# Editing a nanobody against a DUF7734 domain

The target is a DUF7734 domain-containing protein from Cyanophyceae.

Target sequence: MTNLPSLAARLENYTLKYPQEILLVHTLIDGEEDMVLVFKGFSSSLIRPTAYDPEVPVLPETAVVTSIDQLKSPYQPQSPQYIAQNISLESFIAKITALGL

Starting nanobody, numbered sequentially rather than by an antibody scheme: QVQLVESGGGVVQAGGSLRLSCAASGSDFVFLASAWYRQAPGNVRRLVAAIFDFGGKINYEDSVRGRFTISRDNAENTVSLQMNSLKPEDTAIYYCNVLSLDYRTQTITRSWGQGTQVTVSS

Here is the predicted structure of the unmutated complex.
Amino acid sequence: MTNLPSLAARLENYTLKYPQEILLVHTLIDGEEDMVLVFKGFSSSLIRPTAYDPEVPVLPETAVVTSIDQLKSPYQPQSPQYIAQNISLESFIAKITALGL
Amino acid sequence: QVQLVESGGGVVQAGGSLRLSCAASGSDFVFLASAWYRQAPGNVRRLVAAIFDFGGKINYEDSVRGRFTISRDNAENTVSLQMNSLKPEDTAIYYCNVLSLDYRTQTITRSWGQGTQVTVSS
């Protein structure tokens, strides 16, 4: 952990390498459901306003990631183009580790 | 750039109803998530209700569940909060919050409305 970038940074790096992909990270933070969208090297909480303080991580260490979805960019709200859904955190981390991320 | 205009606030007797509306304007964007927050004097701004565009999931703060309904009209780019059975404890400034994606620039932007006052008198 101390020798690796944060989870958020690793996911952001993935979307920099694969800019045609969007990651939707399903989370529980203090019992509240949220989703974190990762796209083109940026991550944004769908409902939590984290822009007030740059020291507040979008994906804090207390977050429980329940699954990750992969989608094709650009996002199409009438017909979202999922590449994969409900990927476990463990499986996705194994994938990006194998890619050198 | 997405701009938000809230409306529908006001003064109402306990037990009454109000409908808040948040109209989003701008070009070539989609909602990714929409929410209403509220802030009572001396308190932090807290989530009231949210719609996640992915899957259409809706979350409510426990104290408003069953009384408030969040909805979204994608054709009009409007997020609404129907507030029924209002209580004095619901008195607050209500803020619309939207996370949007600009199709042309592929830029994600979080926008806040200016707030609309809801006052519930007993």

All structures and binding changes here are computed predictions, not laboratory measurements.

## CDR2 and the neighbouring loops

Is a candidate with F to L at position 54, K to I at 57 and Y to L at 103 predicted to bind worse? Yes, far worse, with no reliable pose. In the baseline, binder F54 lies among target L24, M35, L37, L46, L71 and Y75, while binder K57 forms a salt bridge with target E33. Leucine may underfill that greasy patch, and isoleucine has no charge to offer.

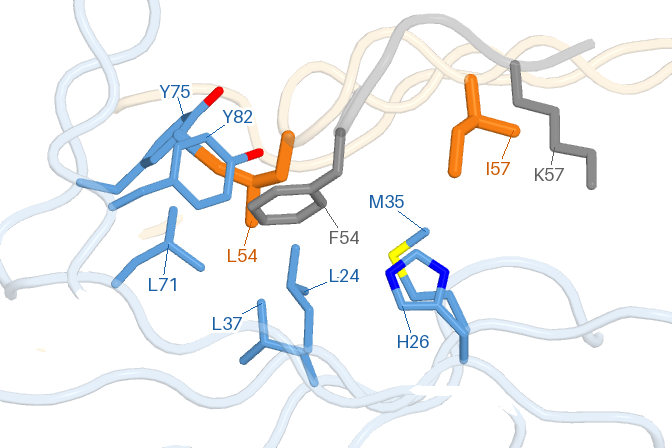
F to L at 54 and K to I at 57 near target L24, M35 and Y75, with old side chains gray, new ones orange and target residues blue. These views use one predicted model apiece and draw its polar contacts as dashes; some don't hold up in repeat predictions, and the text doesn't count them.

Is predicted binding lower or higher after D to H at position 53 and L to F at 99? Lower, and the pose is uncertain. Binder D53 only grazes the target, whereas L99 rests on target L46, where a ring may be too bulky.

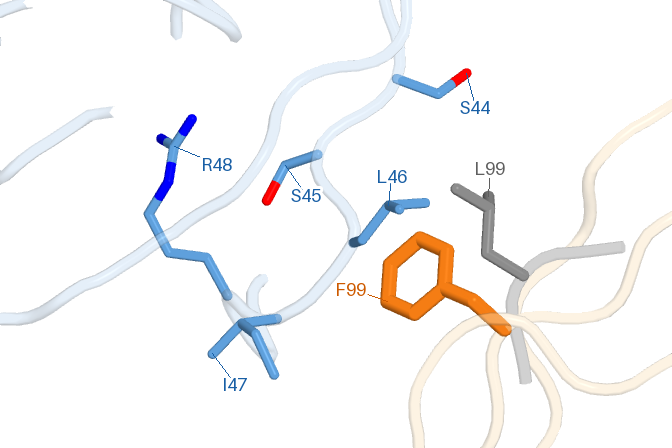
L to F at 99, with target S45, L46 and I47.

Does modelled binding survive F to W at position 52, D to V at 53 and K to Y at 57 intact? No, it weakens greatly, with no dependable pose. Binder F52 spans target E33 to M35, L46 and I47. Tryptophan may crowd that site, and tyrosine at 57 cannot keep the salt bridge.

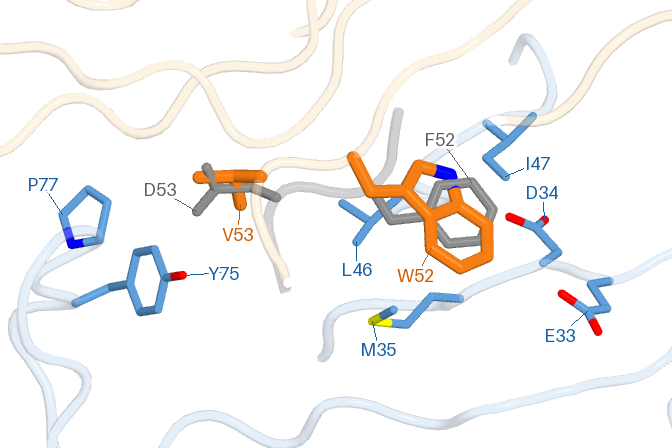
F to W at 52 and D to V at 53, with target M35, L46 and Y75.

What verdict would you give V to W at position 30 with L to V at 99? Favourable; predicted binding goes up, and both edits enter the baseline. Binder W30 keeps target P77, a natural partner for a flat ring, though it loses Y75. V99 still meets target L46, which binder L32 now reaches too. The shorter side chain may allow a closer fit, but neither edit is tested alone.

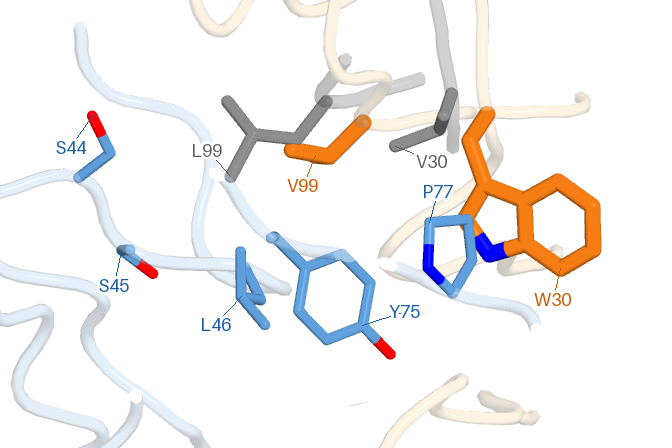
L to V at 99 and V to W at 30, with target L46, Y75 and P77.

Do K to R at position 57, N to G at 59 and Q to G at 106 weaken predicted binding? Yes, sharply, and the pose is unreliable. Binder K57 pairs with target E33 and lies against M35, while binder N59 and Q106 make only glancing contact. Arginine keeps the charge, so its shape or the flexibility of the glycines may be responsible.

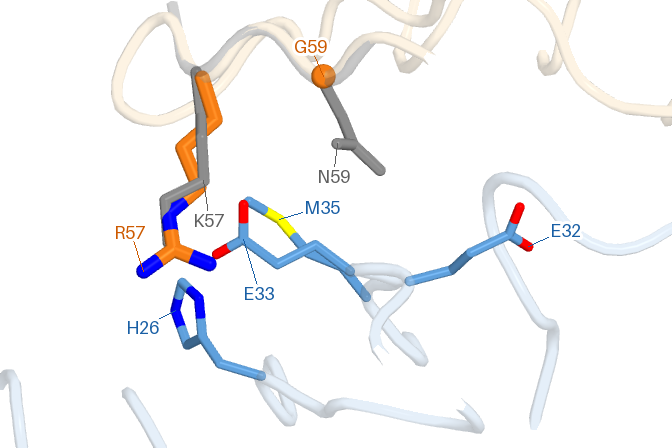
K to R at 57 and N to G at 59 near target E33 and M35, with the candidate overlaid on the baseline's pose.

## Around target L46 and Y75

Is a candidate with L to I at position 32 and V to I at 99 expected to bind worse? Yes, far worse, with no trustworthy pose. Both baseline residues touch target L46, and binder L32 also meets target Y75. The edits keep the hydrophobic character, which suggests that exact shape matters here.

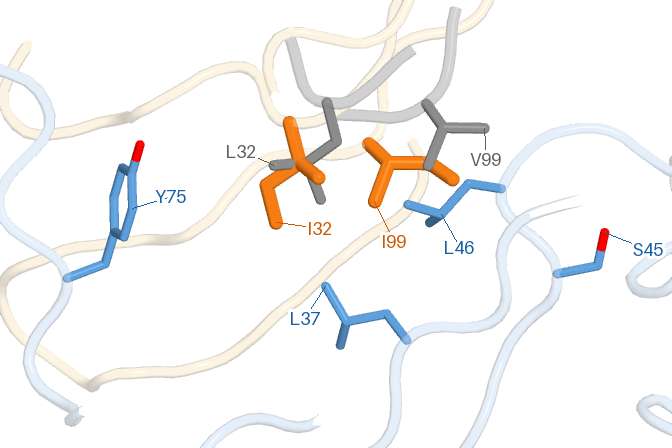
L to I at 32 and V to I at 99, with target L46 and Y75.

Is computed binding lower or higher after F to P at position 54, Y to S at 103 and Q to E at 106? Lower. Binder P54 loses target M35 and L46, keeping L24 and Y75 and adding L71 and P80. Position 103 has no stable contact either way. Binder E106 gains a salt bridge with target K40, apparently too little to offset losing the aromatic ring at 54.

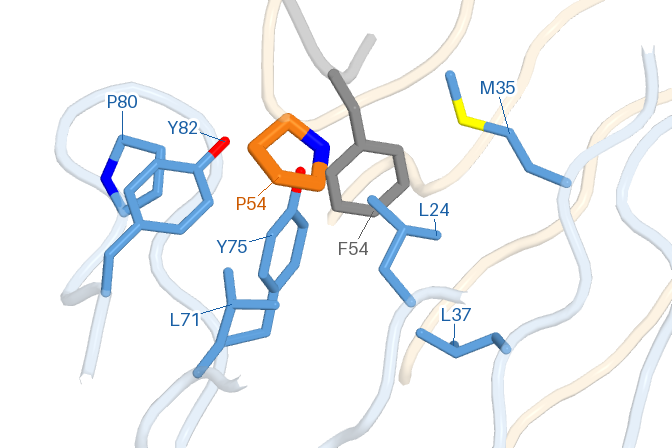
F to P at 54, with target L24, M35, Y75 and P80.

Does predicted binding survive A to G at position 33, N to Y at 97 and L to M at 101 intact? Yes, and it improves, so all three join the baseline. Binder N97 only brushes target I47, but Y97 lies along I47, R48 and P49 and hydrogen-bonds to the R48 backbone. Binder M101 adds target F39 to its Y75 contact, while G33 largely lets go of target L46. The wider coverage plausibly helps, though the credit cannot be divided.

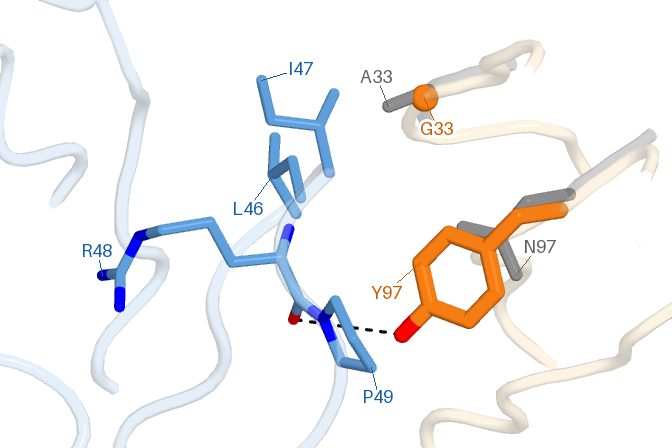
N to Y at 97 and A to G at 33, with target L46 to P49.

## Target E33 and the loop from L46 to P49

What verdict would you give K to R at position 57 with Y to S at 97? Very unfavourable; modelled binding drops steeply. Binder R57 retains the salt bridge with target E33 but loses its packing on E33 and M35. Serine at 97 appears too short to reach the target loop that tyrosine covers.

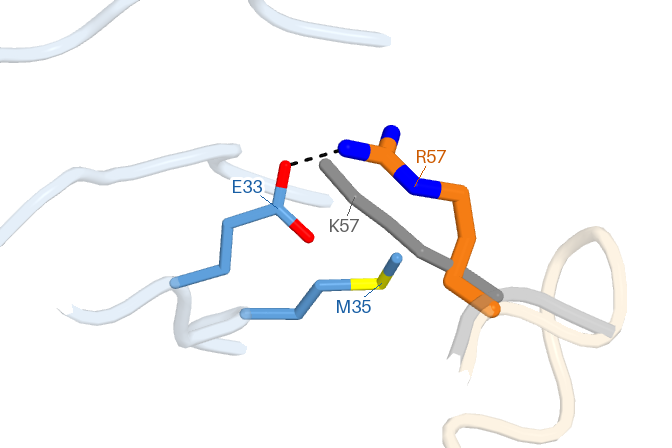
K to R at 57, with target E33 and M35.

Do F to W at position 54 and K to R at 57 weaken predicted binding? Yes, severely. Binder W54 loses target M35 but keeps the other partners of F54. Binder R57 still pairs with target E33 and adds a hydrogen bond to H26. These modest changes do not explain so large a fall.

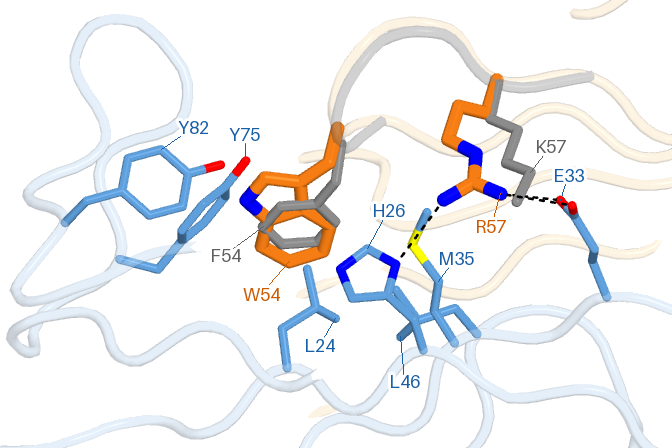
F to W at 54 and K to R at 57, with target H26, E33 and M35.

Is a candidate with W to V at position 30, F to I at 52 and K to R at 57 expected to bind worse? Yes, worse. Binder V30 touches target Y75 and P77, but I52 loses target D34, and binder Y97 loses its hydrogen bond. R57 again reaches target E33 and H26. Every candidate so far with arginine here falls behind, although always alongside other edits.

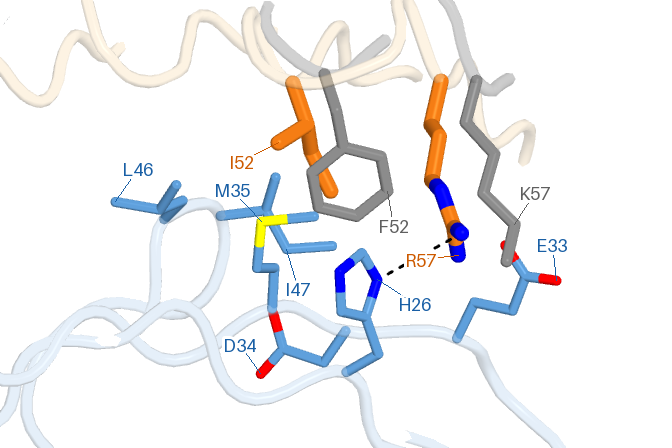
F to I at 52 and K to R at 57, with target H26, E33 and D34.

Is predicted binding lower or higher after F to Y at position 54, Y to M at 97 and V to Y at 99? Much lower, with no credible pose. The edits bring a hydroxyl to a largely nonpolar patch, remove the ring lying on target P49, and put a bulky residue beside target L46. Any of these could be the cause.

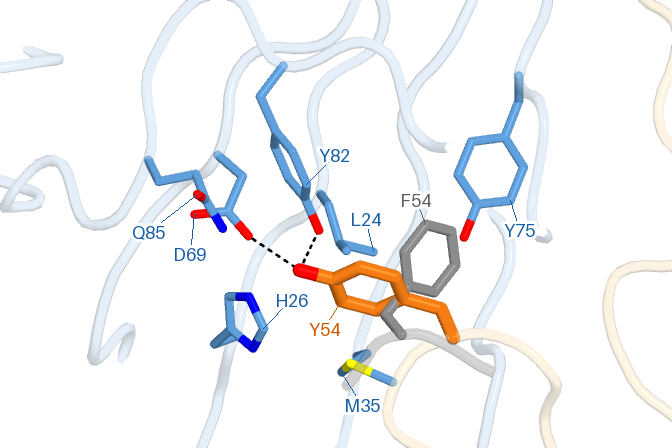
F to Y at 54, with target L24, M35 and Y75.

Does computed binding survive F to T at position 52, Y to F at 97 and I to S at 108 intact? No, it weakens greatly and the pose is uncertain. Binder F52 covers target M35, L46 and I47, and binder I108 covers target L37, F39 and S44. Small polar replacements probably leave those surfaces bare, while F97 lacks tyrosine's hydrogen-bonding hydroxyl.

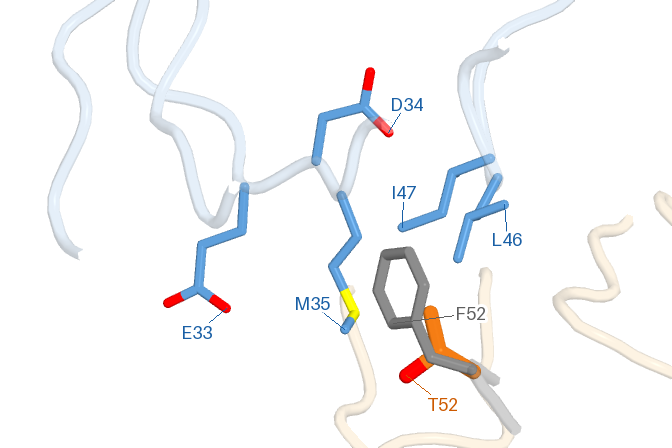
F to T at 52, with target M35, L46 and I47.

What verdict would you give Y to N at position 97, V to T at 99 and R to N at 110? Neutral; predicted binding is about flat, and the baseline stands. Binder N97 gives up most of tyrosine's contact. However, T99 keeps target L46 and hydrogen-bonds to its backbone, and N110 trades a hydrogen bond to target S44 for packing on P49. These gains may compensate, so tyrosine at 97 is apparently not essential.

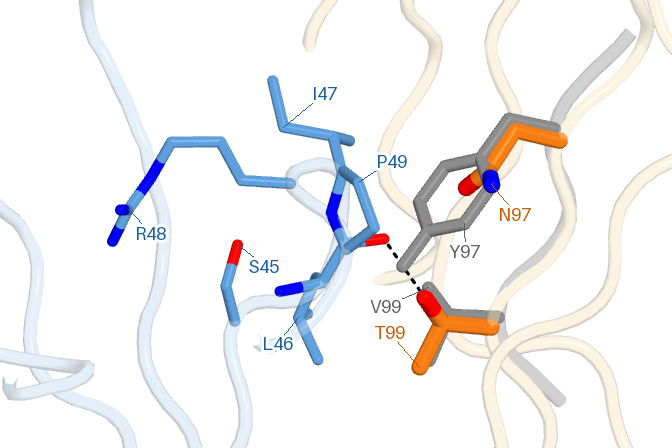
Y to N at 97 and V to T at 99, with target L46 to P49.

## The hydrophobic face and its rim

Do W to E at position 30 and F to K at 54 weaken modelled binding? Yes, heavily. Binder E30 keeps target P77 and gains a hydrogen bond to Q78. K54, though, loses all of phenylalanine's partners and rests on target Y82, as might be expected of a charge avoiding a greasy surface.

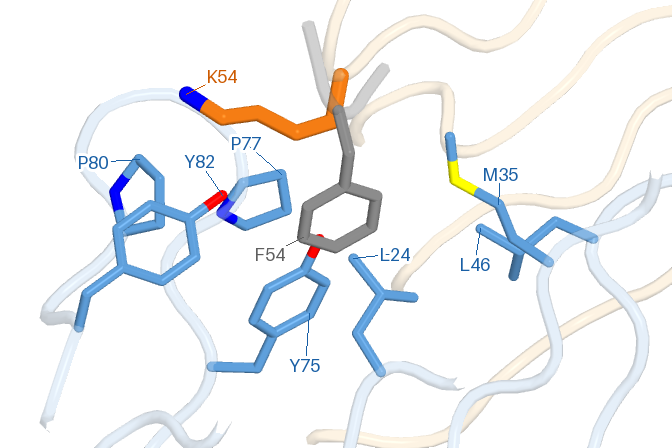
F to K at 54, with target L24, M35, L46 and Y82.

Is a candidate with D to F at position 53 and F to L at 54 predicted to bind worse? Yes, worse. Binder D53 hydrogen-bonds to target Y75, whereas F53 finds no lasting partner. L54 keeps target L24 and Y75 and adds P80 but loses M35, L37 and L46, suggesting that hydrophobicity alone cannot replace the ring.

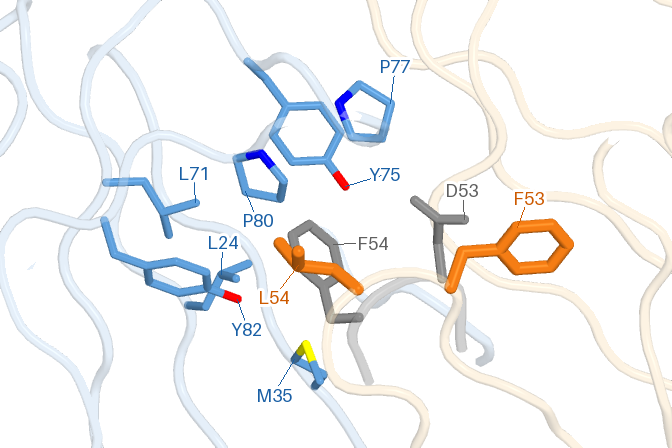
F to L at 54 and D to F at 53, with target L24, M35, Y75 and P80.

Is predicted binding lower or higher after D to Y at position 53, Q to E at 106 and I to V at 108? Higher, and all three pass into the baseline. Binder E106 leaves target P74 and Y75 to lie on F39 and form a salt bridge with K40. Y53 loses the hydrogen bond to target Y75, and V108 retains only target S44. The charge pair, this time with binder F54 in place, is the likeliest benefit, though it is not isolated.

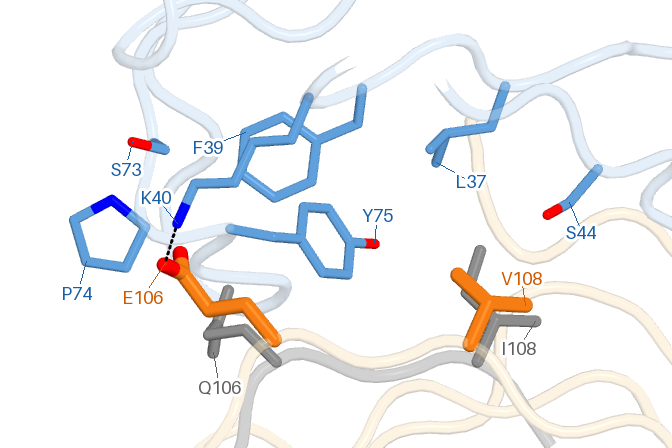
Q to E at 106 and I to V at 108, with target F39, K40 and S44.

Does modelled binding survive G to Y at position 33, S to D at 34 and F to G at 52 intact? No, it falls a long way, with no reliable pose. Glycine removes the ring covering target M35, L46 and I47. Binder positions 33 and 34 only skim target L46, and added bulk or charge may fit poorly there.

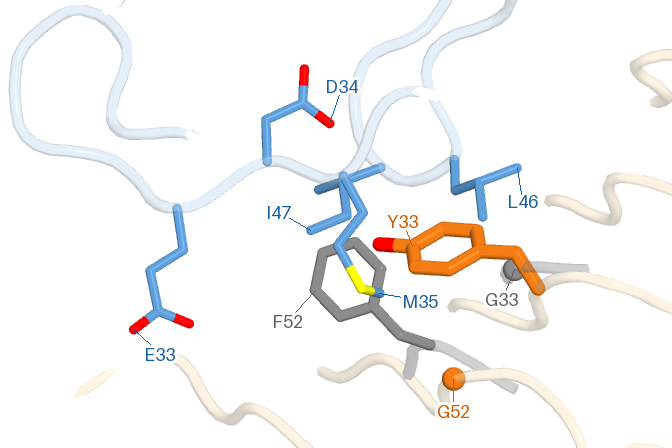
F to G at 52 and G to Y at 33, with target M35, L46 and I47.

What verdict would you give W to T at position 30 with V to I at 99? Strongly unfavourable; predicted binding goes down and the pose is doubtful. Threonine offers less surface than W30 to target Y75 and P77. Both candidates with isoleucine at 99 fare badly, hinting at limited room beside target L46.

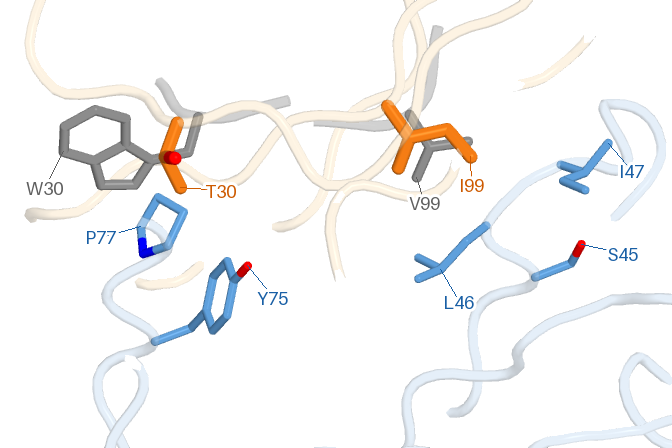
W to T at 30 and V to I at 99, with target L46, Y75 and P77.

## What the target wants

The best design carries W30, G33, Y53, Y97, V99, M101, E106 and V108. It is predicted to bind far better than the starting nanobody, with a confidently modelled interface.

Final sequence: QVQLVESGGGVVQAGGSLRLSCAASGSDFWFLGSAWYRQAPGNVRRLVAAIFYFGGKINYEDSVRGRFTISRDNAENTVSLQMNSLKPEDTAIYYCYVVSMDYRTETVTRSWGQGTQVTVSS

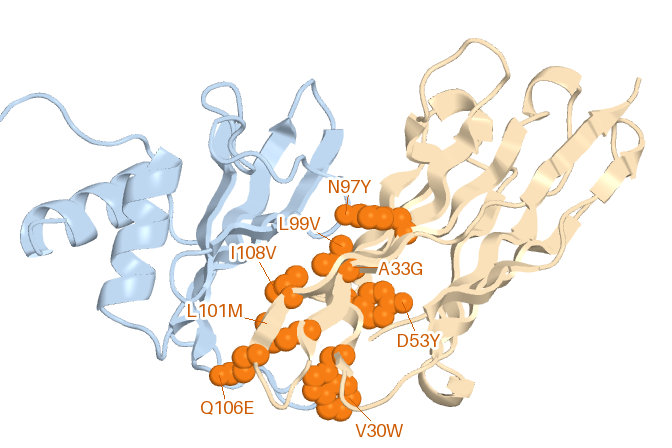
The final complex, with the target pale blue, the binder pale orange and side chains that differ from the start as orange spheres.

The predictions favour phenylalanine at binder positions 52 and 54, covering the hydrophobic face formed by target L24, M35, L37, L46, I47 and Y75. Around target L46 they favour leucine at binder position 32 and a compact residue at 99, either valine or possibly threonine. Binder W30 suits target Y75 and P77, and binder M101 suits target L37 and F39. Binder Y97, with framework Y37 and W112, covers the target loop from I47 to P49, although other contacts can apparently stand in for it. At the rim, the favoured charge pairs are binder K57 with target E33 and binder E106 with target K40.

The models argue against replacing binder F52, F54 or K57, even with close relatives, and against isoleucine or aromatic residues at 99. Because every candidate combines edits, these preferences remain inferences from recurring patterns.